User: The target is Mitochondrial Rho GTPase 3 (MIRO3) from Arabidopsis thaliana.

Target sequence: RKVVQCFVFGPKNAGKSALLNQFIGRSYDDDSNNNNGSTDEHYAVNMVKEPGVISDTDKTLVLKEVRIKDDGFMLSKEALAACDVAIFIYDSSDEYSWNRAVDMLAEVATIAKDSGYVFPCLMVAAKTDLDPFPVAIQESTRVTQDIGIDAPIPISSKLGDVSNLFRKILTAAEN

Starting nanobody, numbered sequentially along the chain: QLQLVESGGGLVQAGGSLRLSCTASEQTYLMGWFRQGPGKEREFVARISLHGGTTYYADSVKGRFTISRDNAKNTLYLQMNSLKSEDTAVYYCARSMSLHYSNPSDYDSWGKGTRVTVSS

In silico complex, binder last:
């Protein structure tokens, strides 16, 4: 069975930890004391069904949260060797969050190319249950078109919205 | 068509400072500064991400040069301090439309350059 390693980037408070909690079945406002093991976790693991595929197997998806410090992210170039798909989450109600996520995308993509690693990159617009920043929607569409990546994938706290993201991650990993 | 116009070059004594500007005719994305000294290949100087959150510098200029941008004015800057004679070159600004911008081949649009001469 194939295991897909998805690295989760994005600025602080964009929703990285909430996504990991939703992936393992916790609610958006779940108790932070509920860990999925004997160690503090920066990853989540679950099985995901691919849509539209004759499937007698599910895929294992690992979401690994990449932590941020003041002027970068806590990830070595060598750690990127394990990445199958990178996602970049931003708070769709916060222009600063969008700006940071785009900058991270460019940095990670550049490091990956310079190191000889190849993996798809996806943008994820989080917190779409809040009023989205209208200029951010227009800006995100323009920028993603111009740099040649898919439009950001929207997610919220609703069920279904996050399940669709996980399936899109698996689809990106296979291409 | 995107046009990139550099300015701010000139003659300066070693130890001095200059600020280069690059004005773009339209909205830009990933940007960088390159330079070409006499008889040398074009070399990387500095690069900056779309919103300025990430910058990189060649080792030879780190700590002396600062790249910045003002997206409202479509303008890229290079503040050059503690200039040395080996900084003498034609300086070019460039734009990348791809996600990659570490090498000259990643850039699809270039300015015509502005000359910086550092006298000893």
């Amino acid at each position: 069975r194939k295991v897909v390693q998805c690295f989760v980037f994005g600025p602080k408070n964009a929703g990285k930890s909430a996504l990991l909690n939703q992936f393992i079945g916790r609610s958006y406002d779940d108790d932070s004391n509920n860990n999925n093991g004997s160690t503090d976790e920066h990853y989540a693991v679950n099985m995901v069904k691919e849509p539209g595929v004759i499937s007698d197997t599910d895929k294992t998806l690992v979401l690994k949260e990449v932590r941020i410090k003041d002027d970068g992210f806590m990830l070595s170039k060598e750690a990127l060797a394990a990445c199958d798909v990178a996602i970049f989450i931003y708070d769709s109600s916060d222009e600063y969050s969008w700006n940071r996520a785009v900058d991270m995308l460019a940095e990670v993509a550049t490091i990956a190319k310079d190191s000889g690693y190849v993996f798809p990159c996806l943008m994820v617009a989080a917190k779409t249950d809040l009023d989205p920043f209208p200029v951010a929607i227009q800006e995100s569409t323009r920028v993603t078109q111009d740099i040649g990546i898919d439009a950001p994938i929207p997610i919220s706290s609703k069920l279904g919205d996050v399940s669709n993201l996980f399936r899109k991650i698996l689809t990106a990993a296979e291409n | 068509q995107l046009q990139l116009v550099e300015s701010g070059g000139g003659l300066v004594q070693a130890g001095g400072s200059l600020r280069l500007s690059c004005t773009a005719s339209e909205q830009t994305y990933l940007m960088g500064w390159f330079r070409q000294g006499p008889g040398k290949e074009r070399e990387f100087v500095a690069r900056i991400s779309l919103h300025g959150g990430t910058t990189y510098y060649a080792d030879s200029v780190k700590g002396r040069f600062t790249i910045s941008r003002d997206n409202a004015k479509n303008t890229l800057y290079l503040q050059m301090n503690s200039l040395k004679s080996e900084d003498t070159a034609v300086y070019y600004c460039a734009r990348s439309m791809s996600l990659h911008y570490s090498n000259p081949s990643d850039y699809d649009s270039w300015g015509k350059g502005t000359r910086v001469t550092v006298s000893s």

Model: Every structure and binding verdict here is predicted from a modeled interface, not measured.

User: The binder's Leu30 rests against the target's Ala106. True or false: the L30M candidate binds less tightly than the starting design.

Model: False; it is predicted to bind far more tightly and becomes the template for further mutations. Met30 still meets Ala106, and the binder's Leu99 now joins it there. Flexible methionine may fit better against this small helix residue.

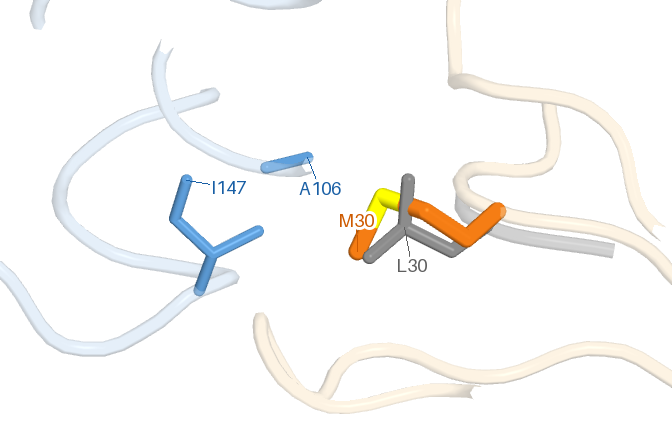
L30M beside the target's Ala106 and Ile147, with the old side chain gray, the new one orange and target residues blue. Each close-up shows one of several predicted models, with close polar atoms joined by dashes; the text goes by what most predictions agree on, which may be fewer bonds.

User: The template's Leu50 hydrogen-bonds through its backbone to the target's Asp103. Can L50T be regarded as beneficial?

Model: No, it is predicted to be highly detrimental, so Leu50 stays. No reliable pose emerges; perhaps threonine's hydroxyl is unwelcome near the target's hydrophobic Val102 and Val143.

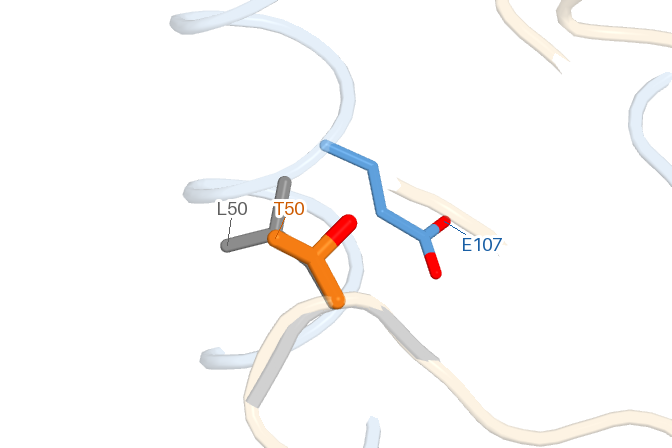
L50T with the target's Glu107, the old binder overlaid on the new pose.

User: The binder's Gln27 hydrogen-bonds to the target's Arg142. Say whether Q27V hurts or helps.

Model: Neither; predicted binding is about the same, and the template stands. Valine makes no lasting contact, while the binder's His51 gains a hydrogen bond to the target's Asn99 backbone. The lost bond may be minor or compensated.

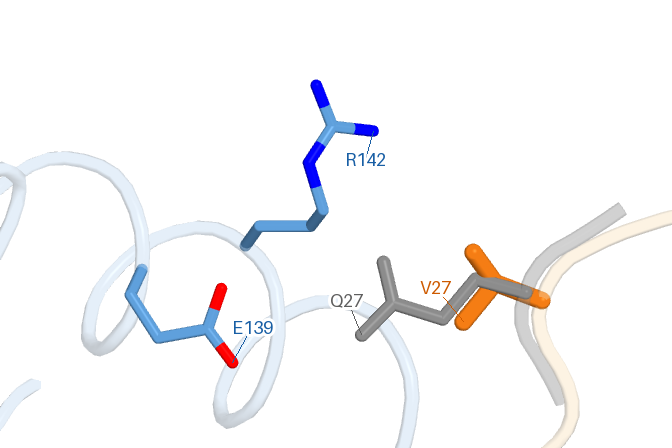
Q27V near the target's Glu139 and Arg142.

User: Back to the binder's Leu50 and its backbone bond to Asp103. After L50V, how well does it bind?

Model: Probably slightly better, by the prediction, and Val50 enters the template. It keeps that bond and nestles against the target's Val102. The binder's His100 trades the target's Ala109 for Thr110 and Asp114, while neighboring Leu99 loses the target's Ile147. Valine resembles threonine in shape, which suggests that being nonpolar matters here.

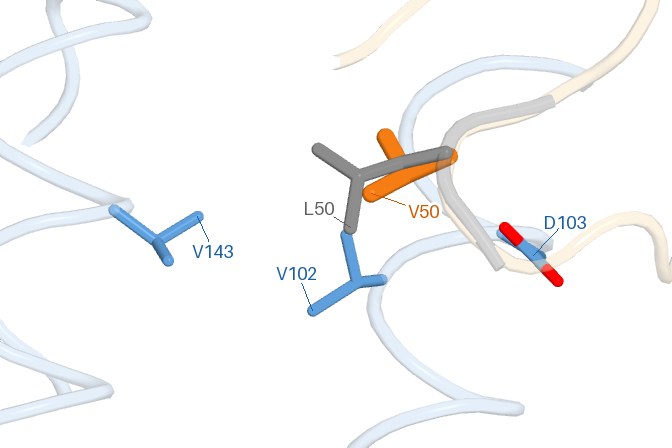
L50V among the target's Val102, Asp103 and Val143.

User: The binder's Arg47 only grazes the target's Thr110 and Asp114. Is R47H likely to reinforce the interaction?

Model: No, it is predicted to undermine it severely, so Arg47 stays. No dependable pose is found. Arginine's reach and positive charge may complement Asp114 in a way that shorter, mostly neutral histidine cannot.

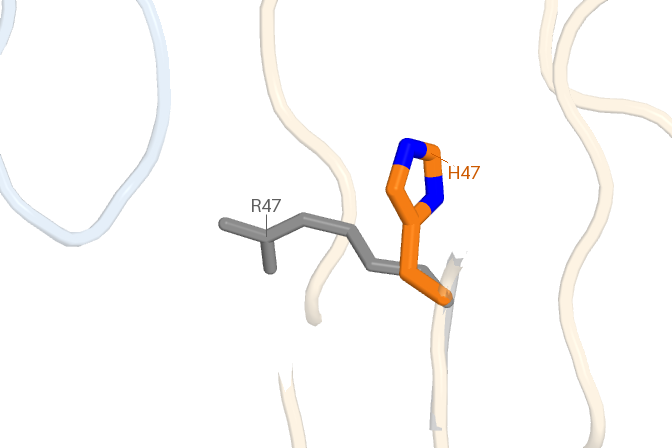
R47H with the old binder overlaid on the new pose and no target residue close enough to draw.

User: The backbone of the binder's Gly52 hydrogen-bonds to the target's Asp103. Does G52N cost us anything?

Model: Yes, much of the predicted binding is lost, and Gly52 is kept. The binder's placement becomes uncertain. This loop may need glycine's small size or backbone freedom to approach Asp103.

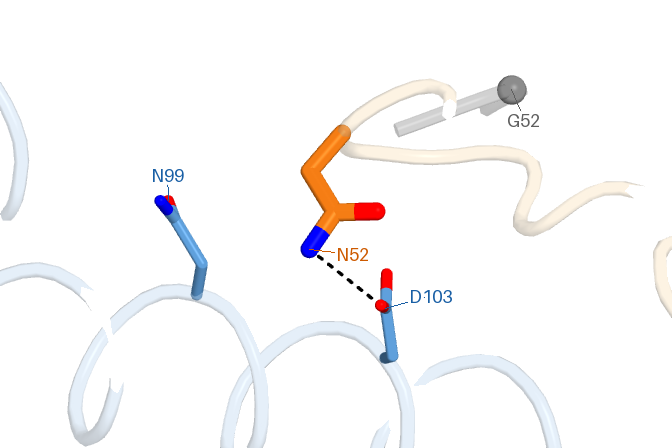
G52N with the target's Asn99 and Asp103, the old binder overlaid on the new pose.

User: The template's Met30 lies against the target's Ala106. True or false: the M30L candidate binds less tightly.

Model: True, it is predicted to bind far less tightly, so Met30 remains. Leucine gives no trustworthy pose here. The preference for methionine, possibly a matter of shape, thus holds with Val50 in the binder too.

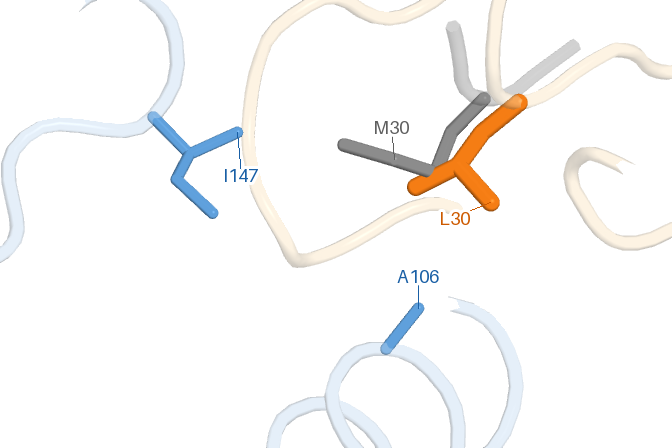
M30L beside the target's Ala106 and Ile147.

User: The binder's Leu99 contacts the target's Leu105, Ala106 and Ala109, and its backbone bonds to Thr110. Can L99M be considered beneficial?

Model: No, it is computed to be very detrimental, and the template is unchanged. No convincing pose appears. Branched leucine probably fills this hydrophobic helix surface better than linear methionine.

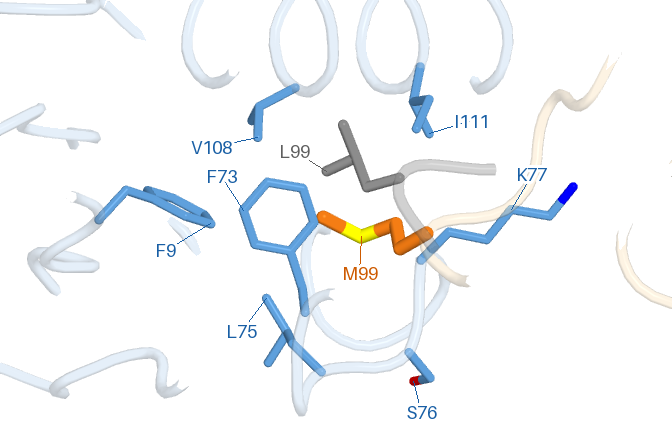
L99M with target residues including Phe73, Leu75, Val108 and Ile111, the old binder overlaid on the new pose.

User: The binder's Gln27 bonds to the target's Arg142, and the binder's Thr54 leans on the target's Glu107. Does Q27R+T54S hurt or help?

Model: It helps greatly in the prediction, and both mutations join the template. Arg27 forms a salt bridge with the target's Glu139, despite the like charge of Arg142 nearby. Ser54 stays against Glu107 and hydrogen-bonds to it. The target's Thr110 now bonds backbone to backbone with the binder's Leu99 and gains hydrogen bonds from that loop's Tyr101 and Ser102. The binder's His51 leaves the target's Val102. Better polar pairing plausibly explains the gain, but neither mutation can be credited alone.

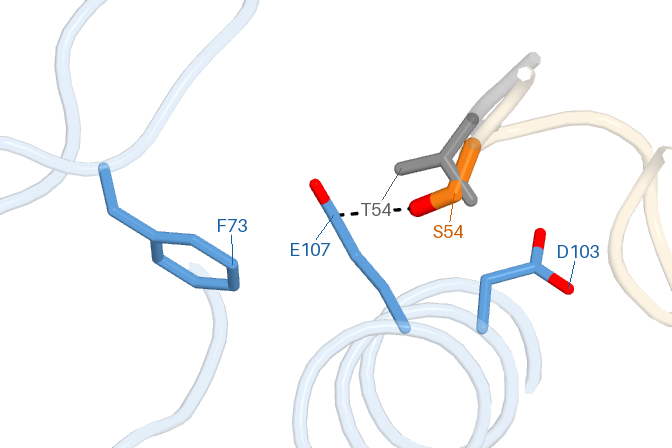
T54S with the target's Phe73, Asp103 and Glu107.

User: The binder's Arg27 now pairs with Glu139, while its Tyr29 covers the target's Val143, Asp146 and Ile147, hydrogen-bonding to Asp146. After R27Q+Y29W, how well does it bind?

Model: It is expected to bind far less well, so neither mutation is kept. The pose is unresolved. Glutamine cannot form the salt bridge, and tryptophan is bulkier than tyrosine and lacks its hydroxyl; either could be responsible.

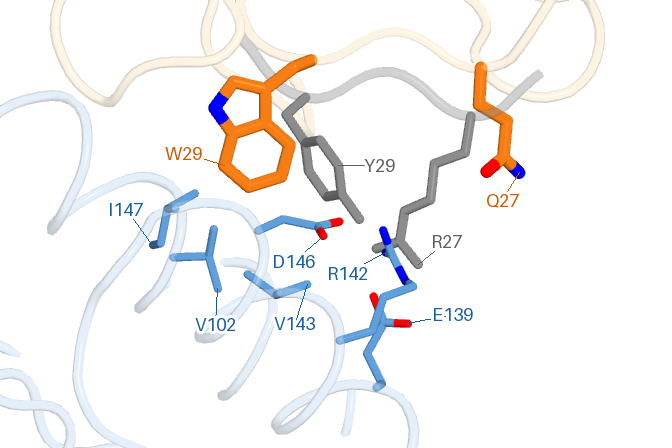
R27Q+Y29W with target residues including Glu139, Arg142, Val143 and Asp146.

User: The binder's His51 touches and hydrogen-bonds to the target's Asn99, with a backbone bond to Asp103. Is H51T likely to reinforce binding?

Model: No, predicted binding is badly undermined, and His51 stays. Thr51 contacts the target's Tyr96, Asn99, Arg100 and Asp103, hydrogen-bonding to the last, but the pose shifts. The binder's Arg27 picks up the target's Glu95 and Asn99, and the binder's Tyr29 loses Asp146. Histidine may hold an alignment worth more than these new contacts.

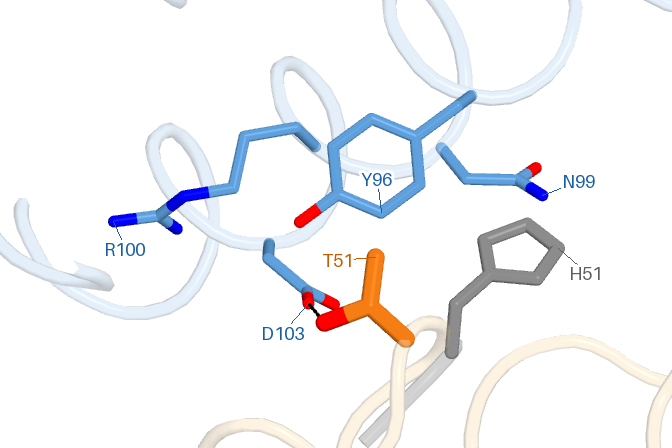
H51T among the target's Tyr96, Asn99, Arg100 and Asp103.

User: In the template, Arg27 and the Gly52 backbone engage the target's Glu139 and Asp103, respectively. Does R27Q+G52S cost anything?

Model: Yes, predicted binding falls sharply, and the template stands. There is no reliable pose to interpret. The loss fits a need for glycine, as G52N suggests, though removing the salt bridge may also contribute.

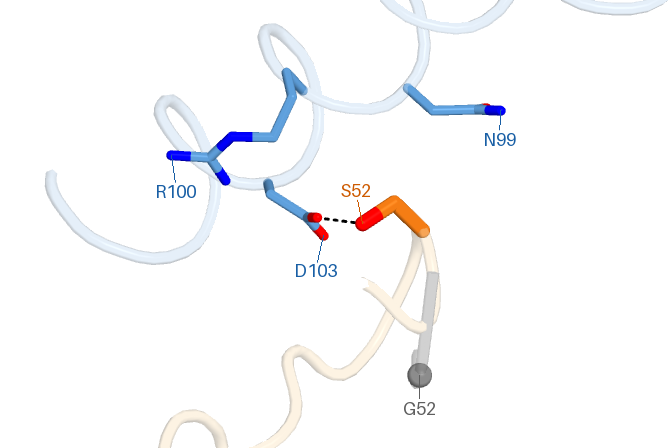
G52S with the target's Asn99, Arg100 and Asp103, the old binder overlaid on the new pose.

User: R27Q+V50A changes that same arginine and the binder's Val50, which meets the target's Val102 and Asp103. True or false: this candidate binds less tightly.

Model: True, far less tightly as modeled, so it is set aside. Its placement is uncertain. Alanine may be too small to reach Val102, but its effect cannot be separated from that of R27Q.

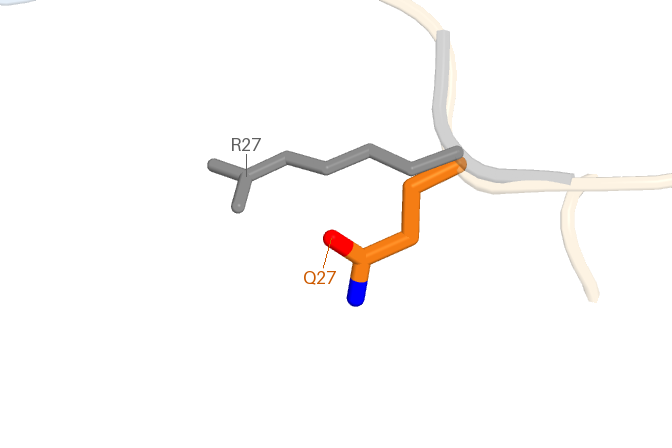
R27Q with the old binder overlaid on the new pose and no target residue near enough to show.

User: The binder's Ser54 bonds to the target's Glu107, and Arg27 still pairs with Glu139. Can R27Q+S54N be regarded as beneficial?

Model: No, it is predicted to be strongly detrimental, and the template holds. Gln27 returns to the target's Arg142, and Asn54 bonds to Glu107 and the Asp103 backbone. The binder's Tyr56 also engages Glu107, but its Gly52 loses Asp103, and its Leu99 loses Ala106 and the backbone pairing with Thr110. The missing salt bridge, the larger asparagine or both may unsettle the interface.

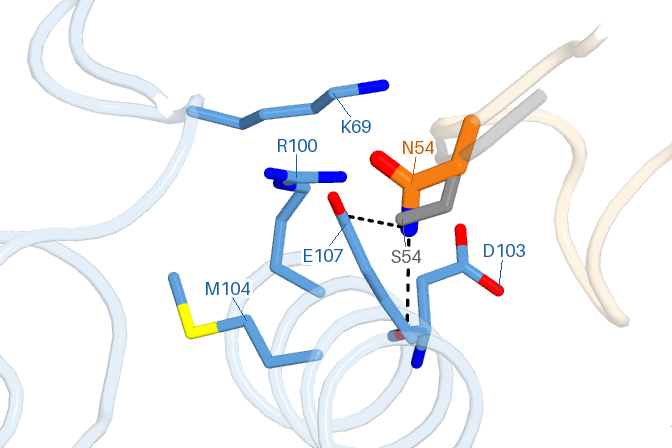
S54N with target residues including Arg100, Asp103, Met104 and Glu107.

User: Which candidate ranks best overall?

Model: The one carrying Q27R+L30M+L50V+T54S, predicted to bind far better than the start, with a confidently modeled interface.

Final sequence: QLQLVESGGGLVQAGGSLRLSCTASERTYMMGWFRQGPGKEREFVARISVHGGSTYYADSVKGRFTISRDNAKNTLYLQMNSLKSEDTAVYYCARSMSLHYSNPSDYDSWGKGTRVTVSS

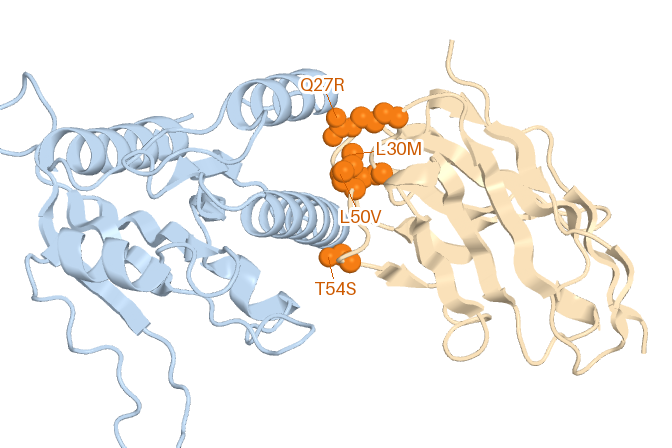
The final complex, with the target pale blue, the binder pale orange and side chains that differ from the start as orange spheres.

User: What does this target want from a binder?

Model: The predictions favor closely fitted nonpolar side chains along the target helix bearing Val102, Leu105, Ala106 and Ala109: methionine at binder position 30, valine at 50 and leucine at 99.

Around these, they favor polar partners for the target's acidic residues. The binder's Ser49 and the backbone of residues 50 to 53 hold Asp103, with His51 also bonding to the target's Asn99. The binder's Arg27 and Arg47 form salt bridges with Glu139 and Asp114, and its Ser54 and Tyr29 hydrogen-bond to Glu107 and Asp146, although the support for Arg27, Ser54 and Tyr29 comes from paired mutations. Binder residues 99 to 102 gather around the target's Thr110.

The predictions argue against threonine at binder position 50 or 51, histidine at 47 and a side chain at 52. They also disfavor leucine at 30 and methionine at 99, however conservative those swaps look.